Mutating a nanobody against a Flammeovirga STAS/SEC14 domain protein

The target was a STAS/SEC14 domain-containing protein from Flammeovirga, possibly a single domain of it, and the binder was a 119-residue nanobody. All structures and binding outcomes here were computed, and none was measured.

Target: MKFNQIYKSDFQEIGYNESYQIIKSTWNTPINLSEKIYRQELNQYFDILKQTTPKNVLVDAVKAYYQILPETQEWMQKRSFEIHKEVNLKKMAWLVSSDLFSQMTFDQAIENLNEVVEFQLKYFDDLDDAQNWLK

Starting design: QVKLQESGGGLVQPGESLTLSCAVSVRLSSILLMGWYRQAPGKQREMVASIASNGKTNYLDSVKGRFTVSRDNTKNTVKLQMNSLKPEDTAIYYCNALNLAFPQIAQYWGQGTQVTVSS

Structure prediction before any mutation:
């Protein structure tokens, strides 16, 4: 599956596959990033979603090492729920490290969390599996 | 940065009740999913109950009808009411908080509290 790059920074690359209507957002963040830069990158992601109105999103978080503070988690959650609803998002696949993916309790928590979001959220440790789920 | 502290564990007889409590160090309304997990010796940790920010609850089949999870945003606490306790409910019970932290998940654990139901 090919994605045409539409945005690139030191911390995020965003590509679009128009045929499948999939945005792929790839994050590469150090542990010591800043809240300001994180918010800037996330707002760029939101702006692109509004411009492209994709059906589905693939998030590559394998190298996303920055952990946002609880206040920013609340801000991000509110903003993301509003924007994902506005663009009528259907599915979001999160590609994560194999260590994170293998936790059994993680899967159950995500299934319960899907009952509060308005789209299907699923985690993967394999890119092909994630792409096939989004087709 | 989110701290969770469980309390209310102890030793009880079969059929008795216990209430577990979890104190949360941030506004509880900012946490998308609160959960109770348990782990018995030699077994995998399993989720027994969860309560989402919208009030929706989920339960492990083996505890449905006996356990009730609730949240009190004014006291910043989550509770697990455990009724009709059985020896197989013996475990360390952990409070868990889960948030979306796009592009990651943020997950926080308490230290655990022992529940022992005598056989």
């Amino acid at each position: 599956m090919k994605f045409n790059q539409i945005y690139k920074s030191d911390f995020q690359e965003i590509g679009y596959n128009e045929s499948y209507q999939i945005i792929k957002s790839t994050w590469n963040t150090p542990i010591n990033l800043s809240e300001k830069i994180y918010r800037q990158e996330l707002n760029q992601y939101f702006d692109i979603l509004k411009q492209t109105t994709p059906k589905n999103v693939l998030v590559d978080a394998v190298k996303a090492y920055y952990q946002i503070l609880p206040e920013t988690q609340e801000w991000m959650q509110k903003r993301s729920f509003e924007i994902h609803k506005e663009v009528n998002l259907k599915k979001m696949a999160w590609l994560v490290s194999s260590d994170l993916f293998s936790q059994m309790t993680f899967d159950q928590a995500i299934e319960n969390l899907n009952e509060v979001v308005e789209f299907q959220l699923k985690y993967f440790d394999d890119l092909d599996d994630a792409q096939n789920w989004l087709k | 940065q989110v701290k969770l502290q469980e309390s209310g564990g102890g030793l009880v007889q079969p059929g008795e009740s216990l209430t577990l409590s979890c104190a949360v160090s941030v506004r509880l309304s900012s946490i998308l999913l609160m959960g109770w997990y348990r782990q018995a010796p030699g077994k995998q940790r399993e989720m027994v109950a969860s309560i989402a920010s919208n009030g929706k609850t989920n339960y492990l089949d083996s505890v449905k009808g006996r356990f009730t999870v609730s949240r009190d945003n004014t006291k910043n606490t989550v509770k697990l009411q455990m009724n009709s306790l059985k020896p197989e409910d013996t475990a360390i019970y952990y409070c868990n908080a889960l948030n979306l932290a796009f592009p990651q998940i943020a997950q926080y654990w308490g230290q655990g509290t022992q529940v022992t139901v005598s056989s």

Numbering is sequential along each chain, without an antibody scheme. In the starting model, the binder's CDR3 reached into a largely hydrophobic pocket, where its Phe102 met the target's Trp27, Leu42, Tyr45, Val59, Met76, Met92 and Trp94. CDR1 lay against the helical surface around target Glu74 and Gln77, while CDR2 met target Asn112 and Glu115. Each step mutated the parent, meaning the best design so far.

The modelled complex suggested that A101L, in CDR3, loosened binding relative to the parent. Alanine had touched target Ile68 and Gln73, and leucine also reached Met76. However, binder Leu32 came away from target Gln77 and Phe81, so the extra bulk may have displaced neighbouring parts of the interface.

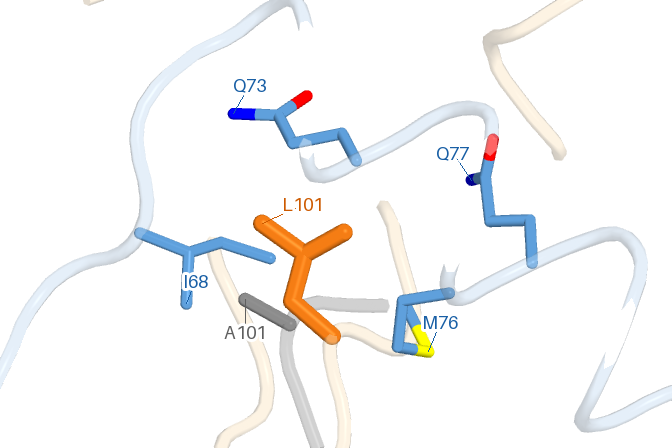
A101L beside target Ile68, Gln73, Met76 and Gln77, with the old side chain gray, the new one orange and target residues blue. Each close-up shows one of several predicted models, with close polar atoms joined by dashes; the text counts only contacts that most of the models share.

The binder with S30K in CDR1 and N54P in CDR2 was a weaker predicted hit than the parent. Lysine lay against target Glu74 as serine had, forming no salt bridge. Proline settled on target Val116, which asparagine had only grazed, while binder Leu33 lost target Asn112. Neither mutation could be blamed individually.

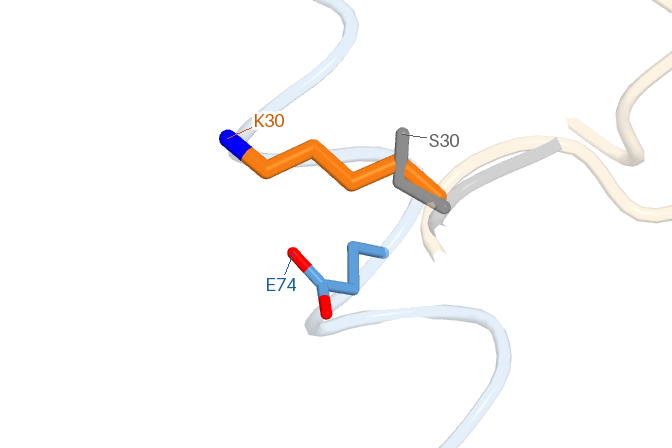
S30K with target Glu74.

In terms of predicted binding, N99S in CDR3 was a large setback from the parent. Serine kept asparagine's hydrogen bond to target Gln73 but no longer rested against Gln77. Binder Tyr108 also lost its hydrogen bond to target Gln73, suggesting that the longer amide helped organise this polar patch.

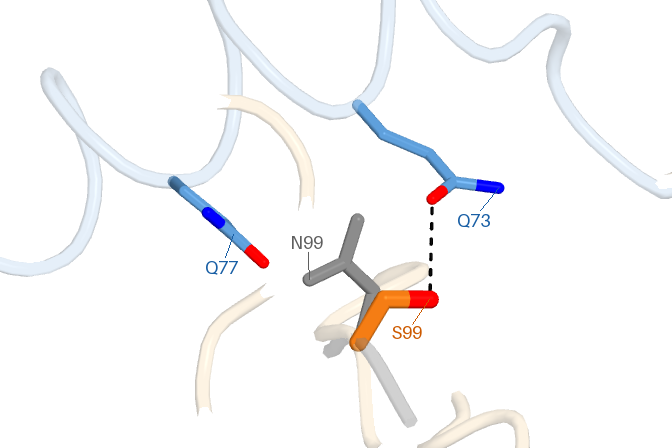
N99S with target Gln73 and Gln77.

Together, R27K in CDR1 and N58Q in CDR2 left predicted binding about level with the parent. Lysine preserved arginine's salt bridge to target Glu74. Glutamine still touched target Asn112 but lacked asparagine's hydrogen bond to Glu115. These conservative changes seemed tolerable as a pair, but the parent was kept.

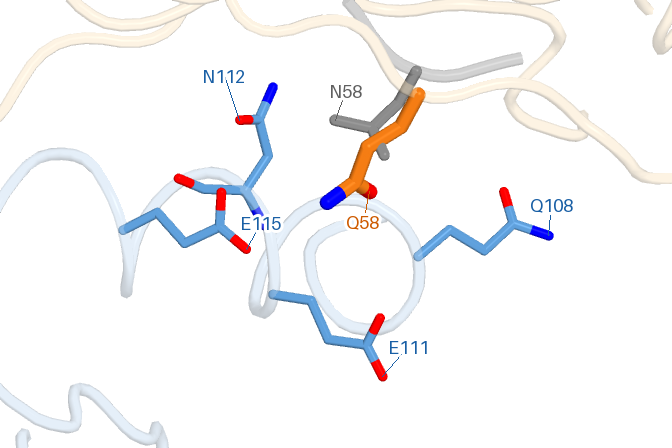
N58Q with target Gln108, Glu111, Asn112 and Glu115.

The L33A variant, modelled with the target, was seemingly a weaker binder than the parent. This CDR1 leucine had covered target Ala109 and Asn112, whereas alanine made no lasting contact, probably being too short to reach the helix. Binder Asn58 also stopped resting against target Asn112.

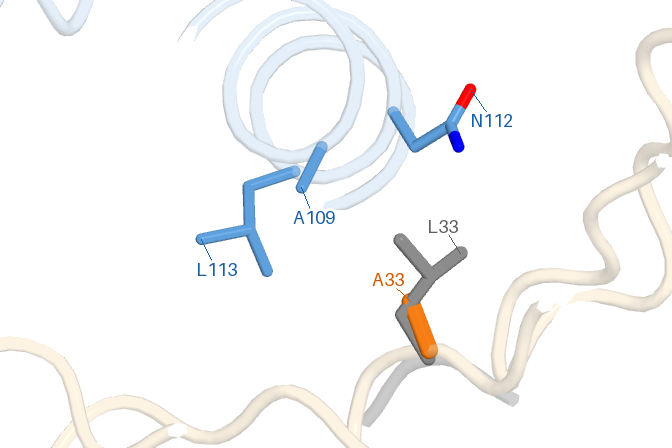
L33A with target Ala109, Asn112 and Leu113.

The model suggested that L32Q, also in CDR1, weakened binding against the parent. Glutamine retained target Gln77 but gave up Phe81 and Leu113, and binder Leu100 lost its backbone hydrogen bond to target Gln77. A polar amide presumably suited this greasy patch less well than leucine.

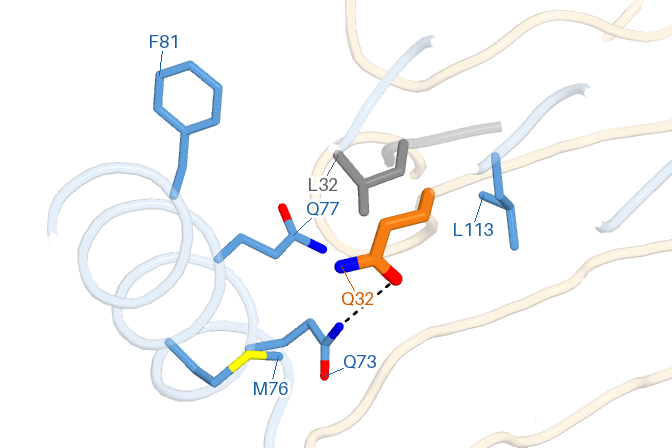
L32Q with target Gln73, Met76, Gln77, Phe81 and Leu113.

Combining A52V in CDR2 with F102W in CDR3 gave a weaker predicted hit than the parent. Valine made fuller contact with target Val116 than alanine had. Tryptophan stayed in the pocket and reached target His84, but lost Trp27 and Val59. The larger ring may have fitted less well, although this step did not separate the mutations.

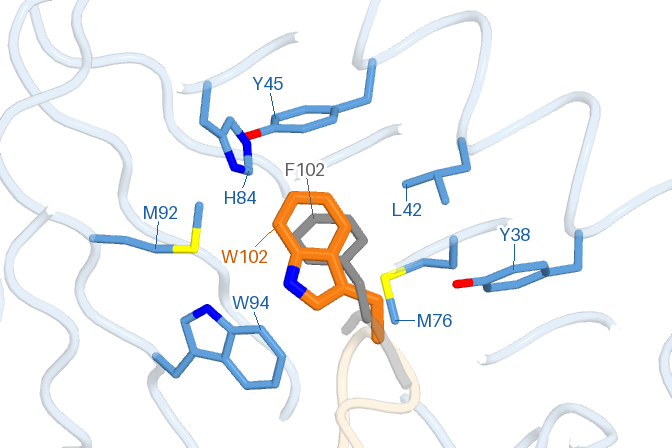
F102W with target Tyr38, Leu42, Tyr45, Met76, His84, Met92 and Trp94.

For predicted binding, I105T in CDR3 was a step backward from the parent. Threonine kept target Trp94 and Tyr123 but lost Ile110. A smaller, more polar side chain probably covered this hydrophobic surface less effectively.

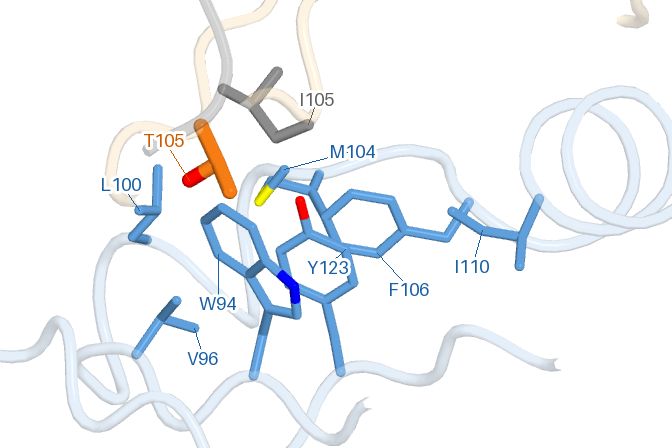
I105T with target Trp94, Val96, Leu100, Met104, Phe106, Ile110 and Tyr123.

S30D pushed predicted binding below the parent's. Aspartate lay against target Glu74, as serine had, but brought negative charges close together. Repulsion was a plausible cause, though the earlier lysine-containing pair gave no evidence that a positive charge would help.

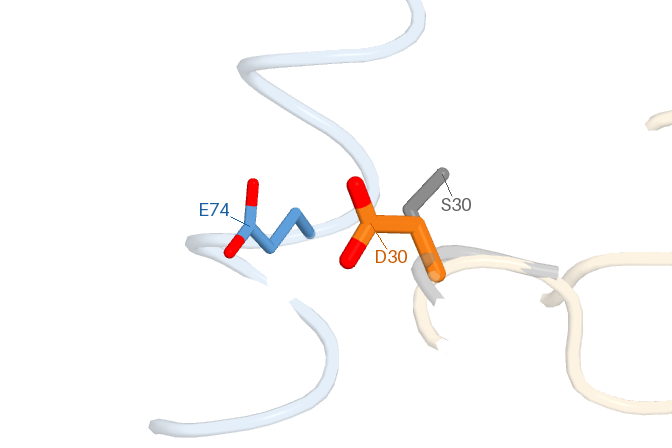
S30D with target Glu74.

In the model, F102K was seemingly a far weaker binder than the parent. The variant could not be placed reliably on the target, so its contacts were unknown. Replacing an aromatic ring with a charge in a hydrophobic pocket would be expected to cost both packing and hydration.

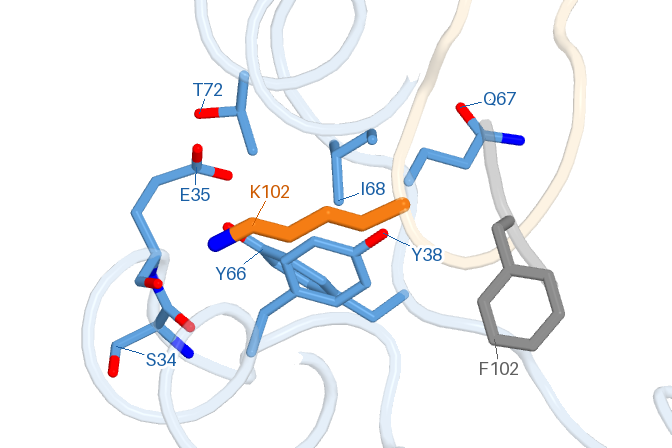
F102K laid onto the parent's pose, with target Ser34, Glu35, Tyr38, Tyr66, Gln67, Ile68 and Thr72.

Modelling suggested that P103I with Q104F, both in CDR3, greatly loosened binding relative to the parent. Proline had touched target Trp27, and glutamine had hydrogen-bonded to the backbone of target Ala64. No dependable binding geometry emerged. Losing proline's rigidity or glutamine's polar group could each have contributed.

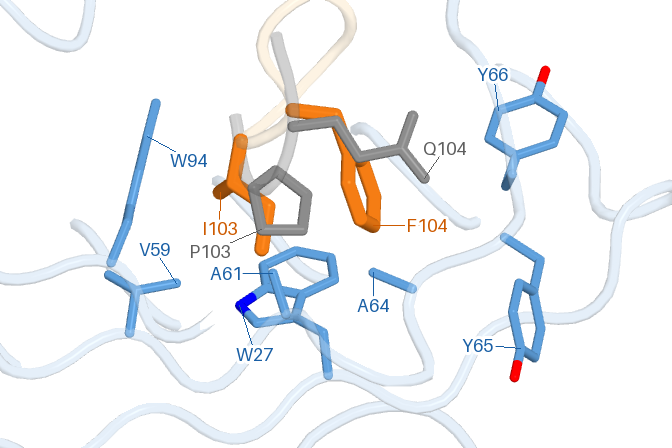
P103I and Q104F laid onto the parent's pose, with target Trp27, Val59, Ala61, Ala64, Tyr65, Tyr66 and Trp94.

The binder carrying L100P and A101S in CDR3 was a much weaker predicted hit than the parent. Proline kept target Trp94 and touched Leu113, but lost Phe81 and the backbone hydrogen bond to Gln77. Serine stayed beside target Ile68 and added a hydrogen bond to Gln73. Proline lacks a backbone NH and restricts loop shape, which may have mattered, but its effect was not isolated.

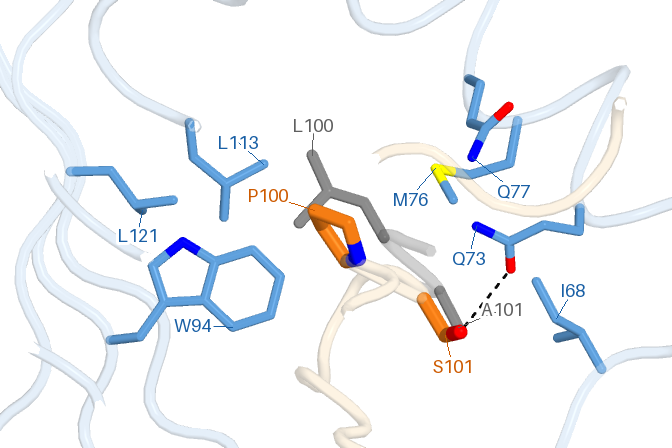
L100P and A101S with target Ile68, Gln73, Met76, Gln77, Trp94, Leu113 and Leu121.

In terms of predicted binding, V26F in CDR1 together with F102W was an improvement over the parent. Valine had only brushed target Pro70, whereas phenylalanine lay against both Pro70 and Glu71. Binder Ser30 gained a hydrogen bond to target Glu74. Tryptophan retained most of the pocket contacts, this time losing Met92. Both mutations were carried into the new parent.

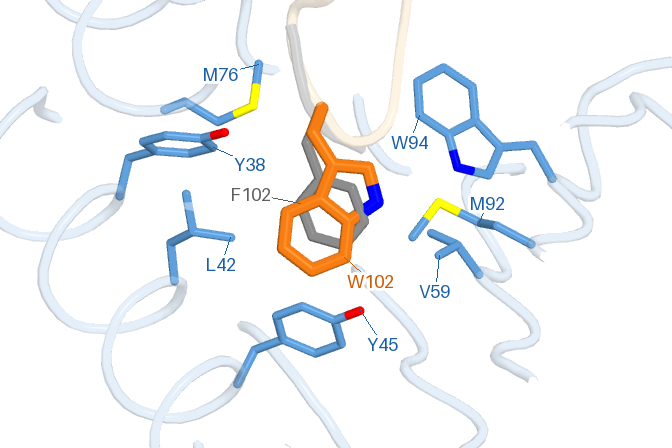
F102W with target Tyr38, Leu42, Tyr45, Val59, Met76, Met92 and Trp94.

The reversion W102F pushed predicted binding above that new parent and was kept. Phenylalanine regained target Met92 while holding the other pocket contacts, suggesting a better fit than tryptophan. Only V26F now differed from the start, so it accounted for the previous gain, probably by covering more of the helix at target Pro70.

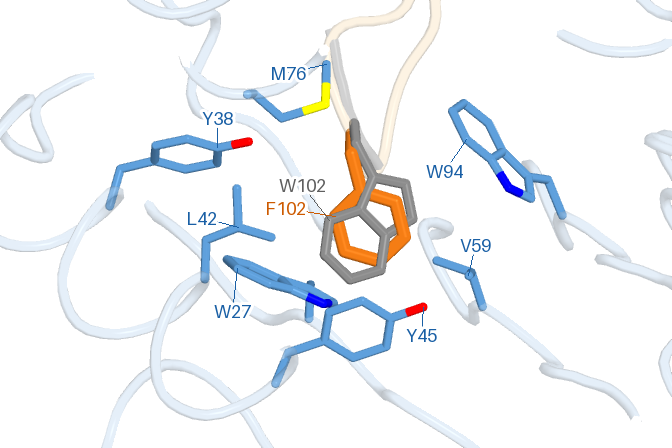
W102F with target Trp27, Tyr38, Leu42, Tyr45, Val59, Met76 and Trp94.

The variant with A101F and P103W was seemingly a far weaker binder than the parent when modelled. Alanine had fitted against target Ile68 and Gln73, and proline against Trp27 and Ala61. The model found no trustworthy placement for the variant. Large rings on both sides of binder Phe102 may have crowded the pocket entrance.

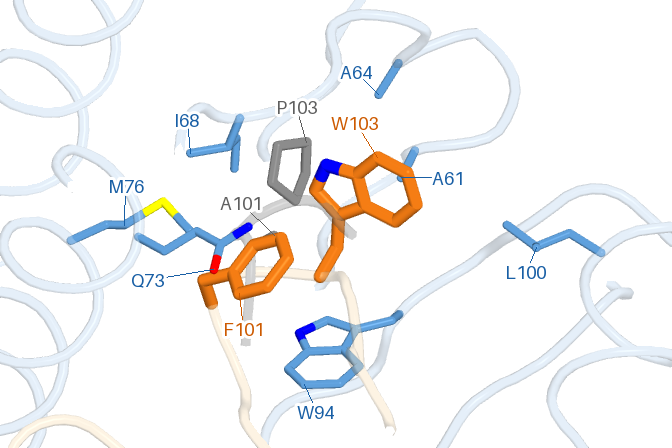
A101F and P103W laid onto the parent's pose, with target Ala61, Ala64, Ile68, Gln73, Met76, Trp94 and Leu100.

The modelled complex indicated that F102L loosened binding compared with the parent. Leucine kept the backbone hydrogen bond to target Tyr38 and much of the pocket, but missed Trp27 and Val59. Hydrophobicity alone seemed insufficient, with phenylalanine filling the space better than either leucine or tryptophan.

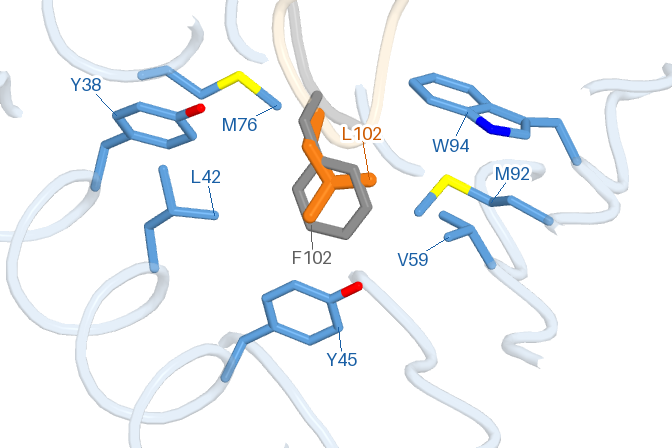
F102L with target Tyr38, Leu42, Tyr45, Val59, Met76, Met92 and Trp94.

The binder with S50R in CDR2 and P103A in CDR3 was a far weaker predicted hit than the parent. Serine had hydrogen-bonded to target Asn112, and proline had touched target Trp27 and Ala61. The variant's position was too uncertain to assign contacts. Arginine's bulk or a more flexible CDR3 could have been responsible.

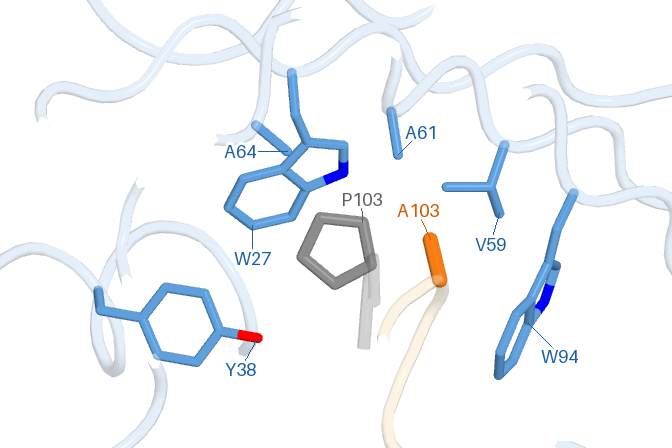
P103A laid onto the parent's pose, with target Trp27, Tyr38, Val59, Ala61, Ala64 and Trp94.

The best design overall was the starting nanobody with V26F alone, which had a confidently modelled interface and better predicted binding than the start.

Final design: QVKLQESGGGLVQPGESLTLSCAVSFRLSSILLMGWYRQAPGKQREMVASIASNGKTNYLDSVKGRFTVSRDNTKNTVKLQMNSLKPEDTAIYYCNALNLAFPQIAQYWGQGTQVTVSS

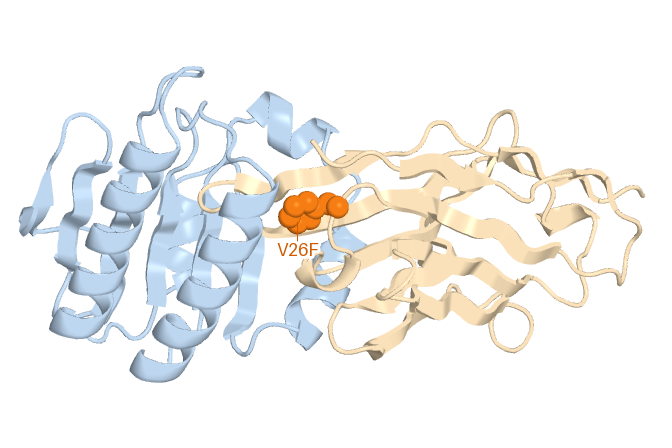
The final complex, with the target pale blue, the binder pale orange and the side chain differing from the start, Phe26, as orange spheres.

The predictions favored a binder anchored by phenylalanine at position 102 in the target's hydrophobic pocket, with tryptophan and leucine worse and lysine far worse. Around it they favored small Ala101, Asn99 against target Gln73 and Gln77, and hydrophobic Ile105 against target Trp94. Keeping binder Leu100 and Pro103 also looked prudent: every variant replacing either fared far worse, although each carried another mutation.

In CDR1, the predictions favored an aromatic ring at 26 over target Pro70 and Glu71, and leucines at 32 and 33 against the helix bearing target Ala109 to Leu113. Near target Glu74, either arginine or lysine at 27 supplied a salt bridge, while neutral serine at 30 was preferred to aspartate. The changes to avoid were charge in the pocket, added bulk beside the anchor, an acid next to target Glu74, and smaller or more polar replacements for the supporting hydrophobic side chains.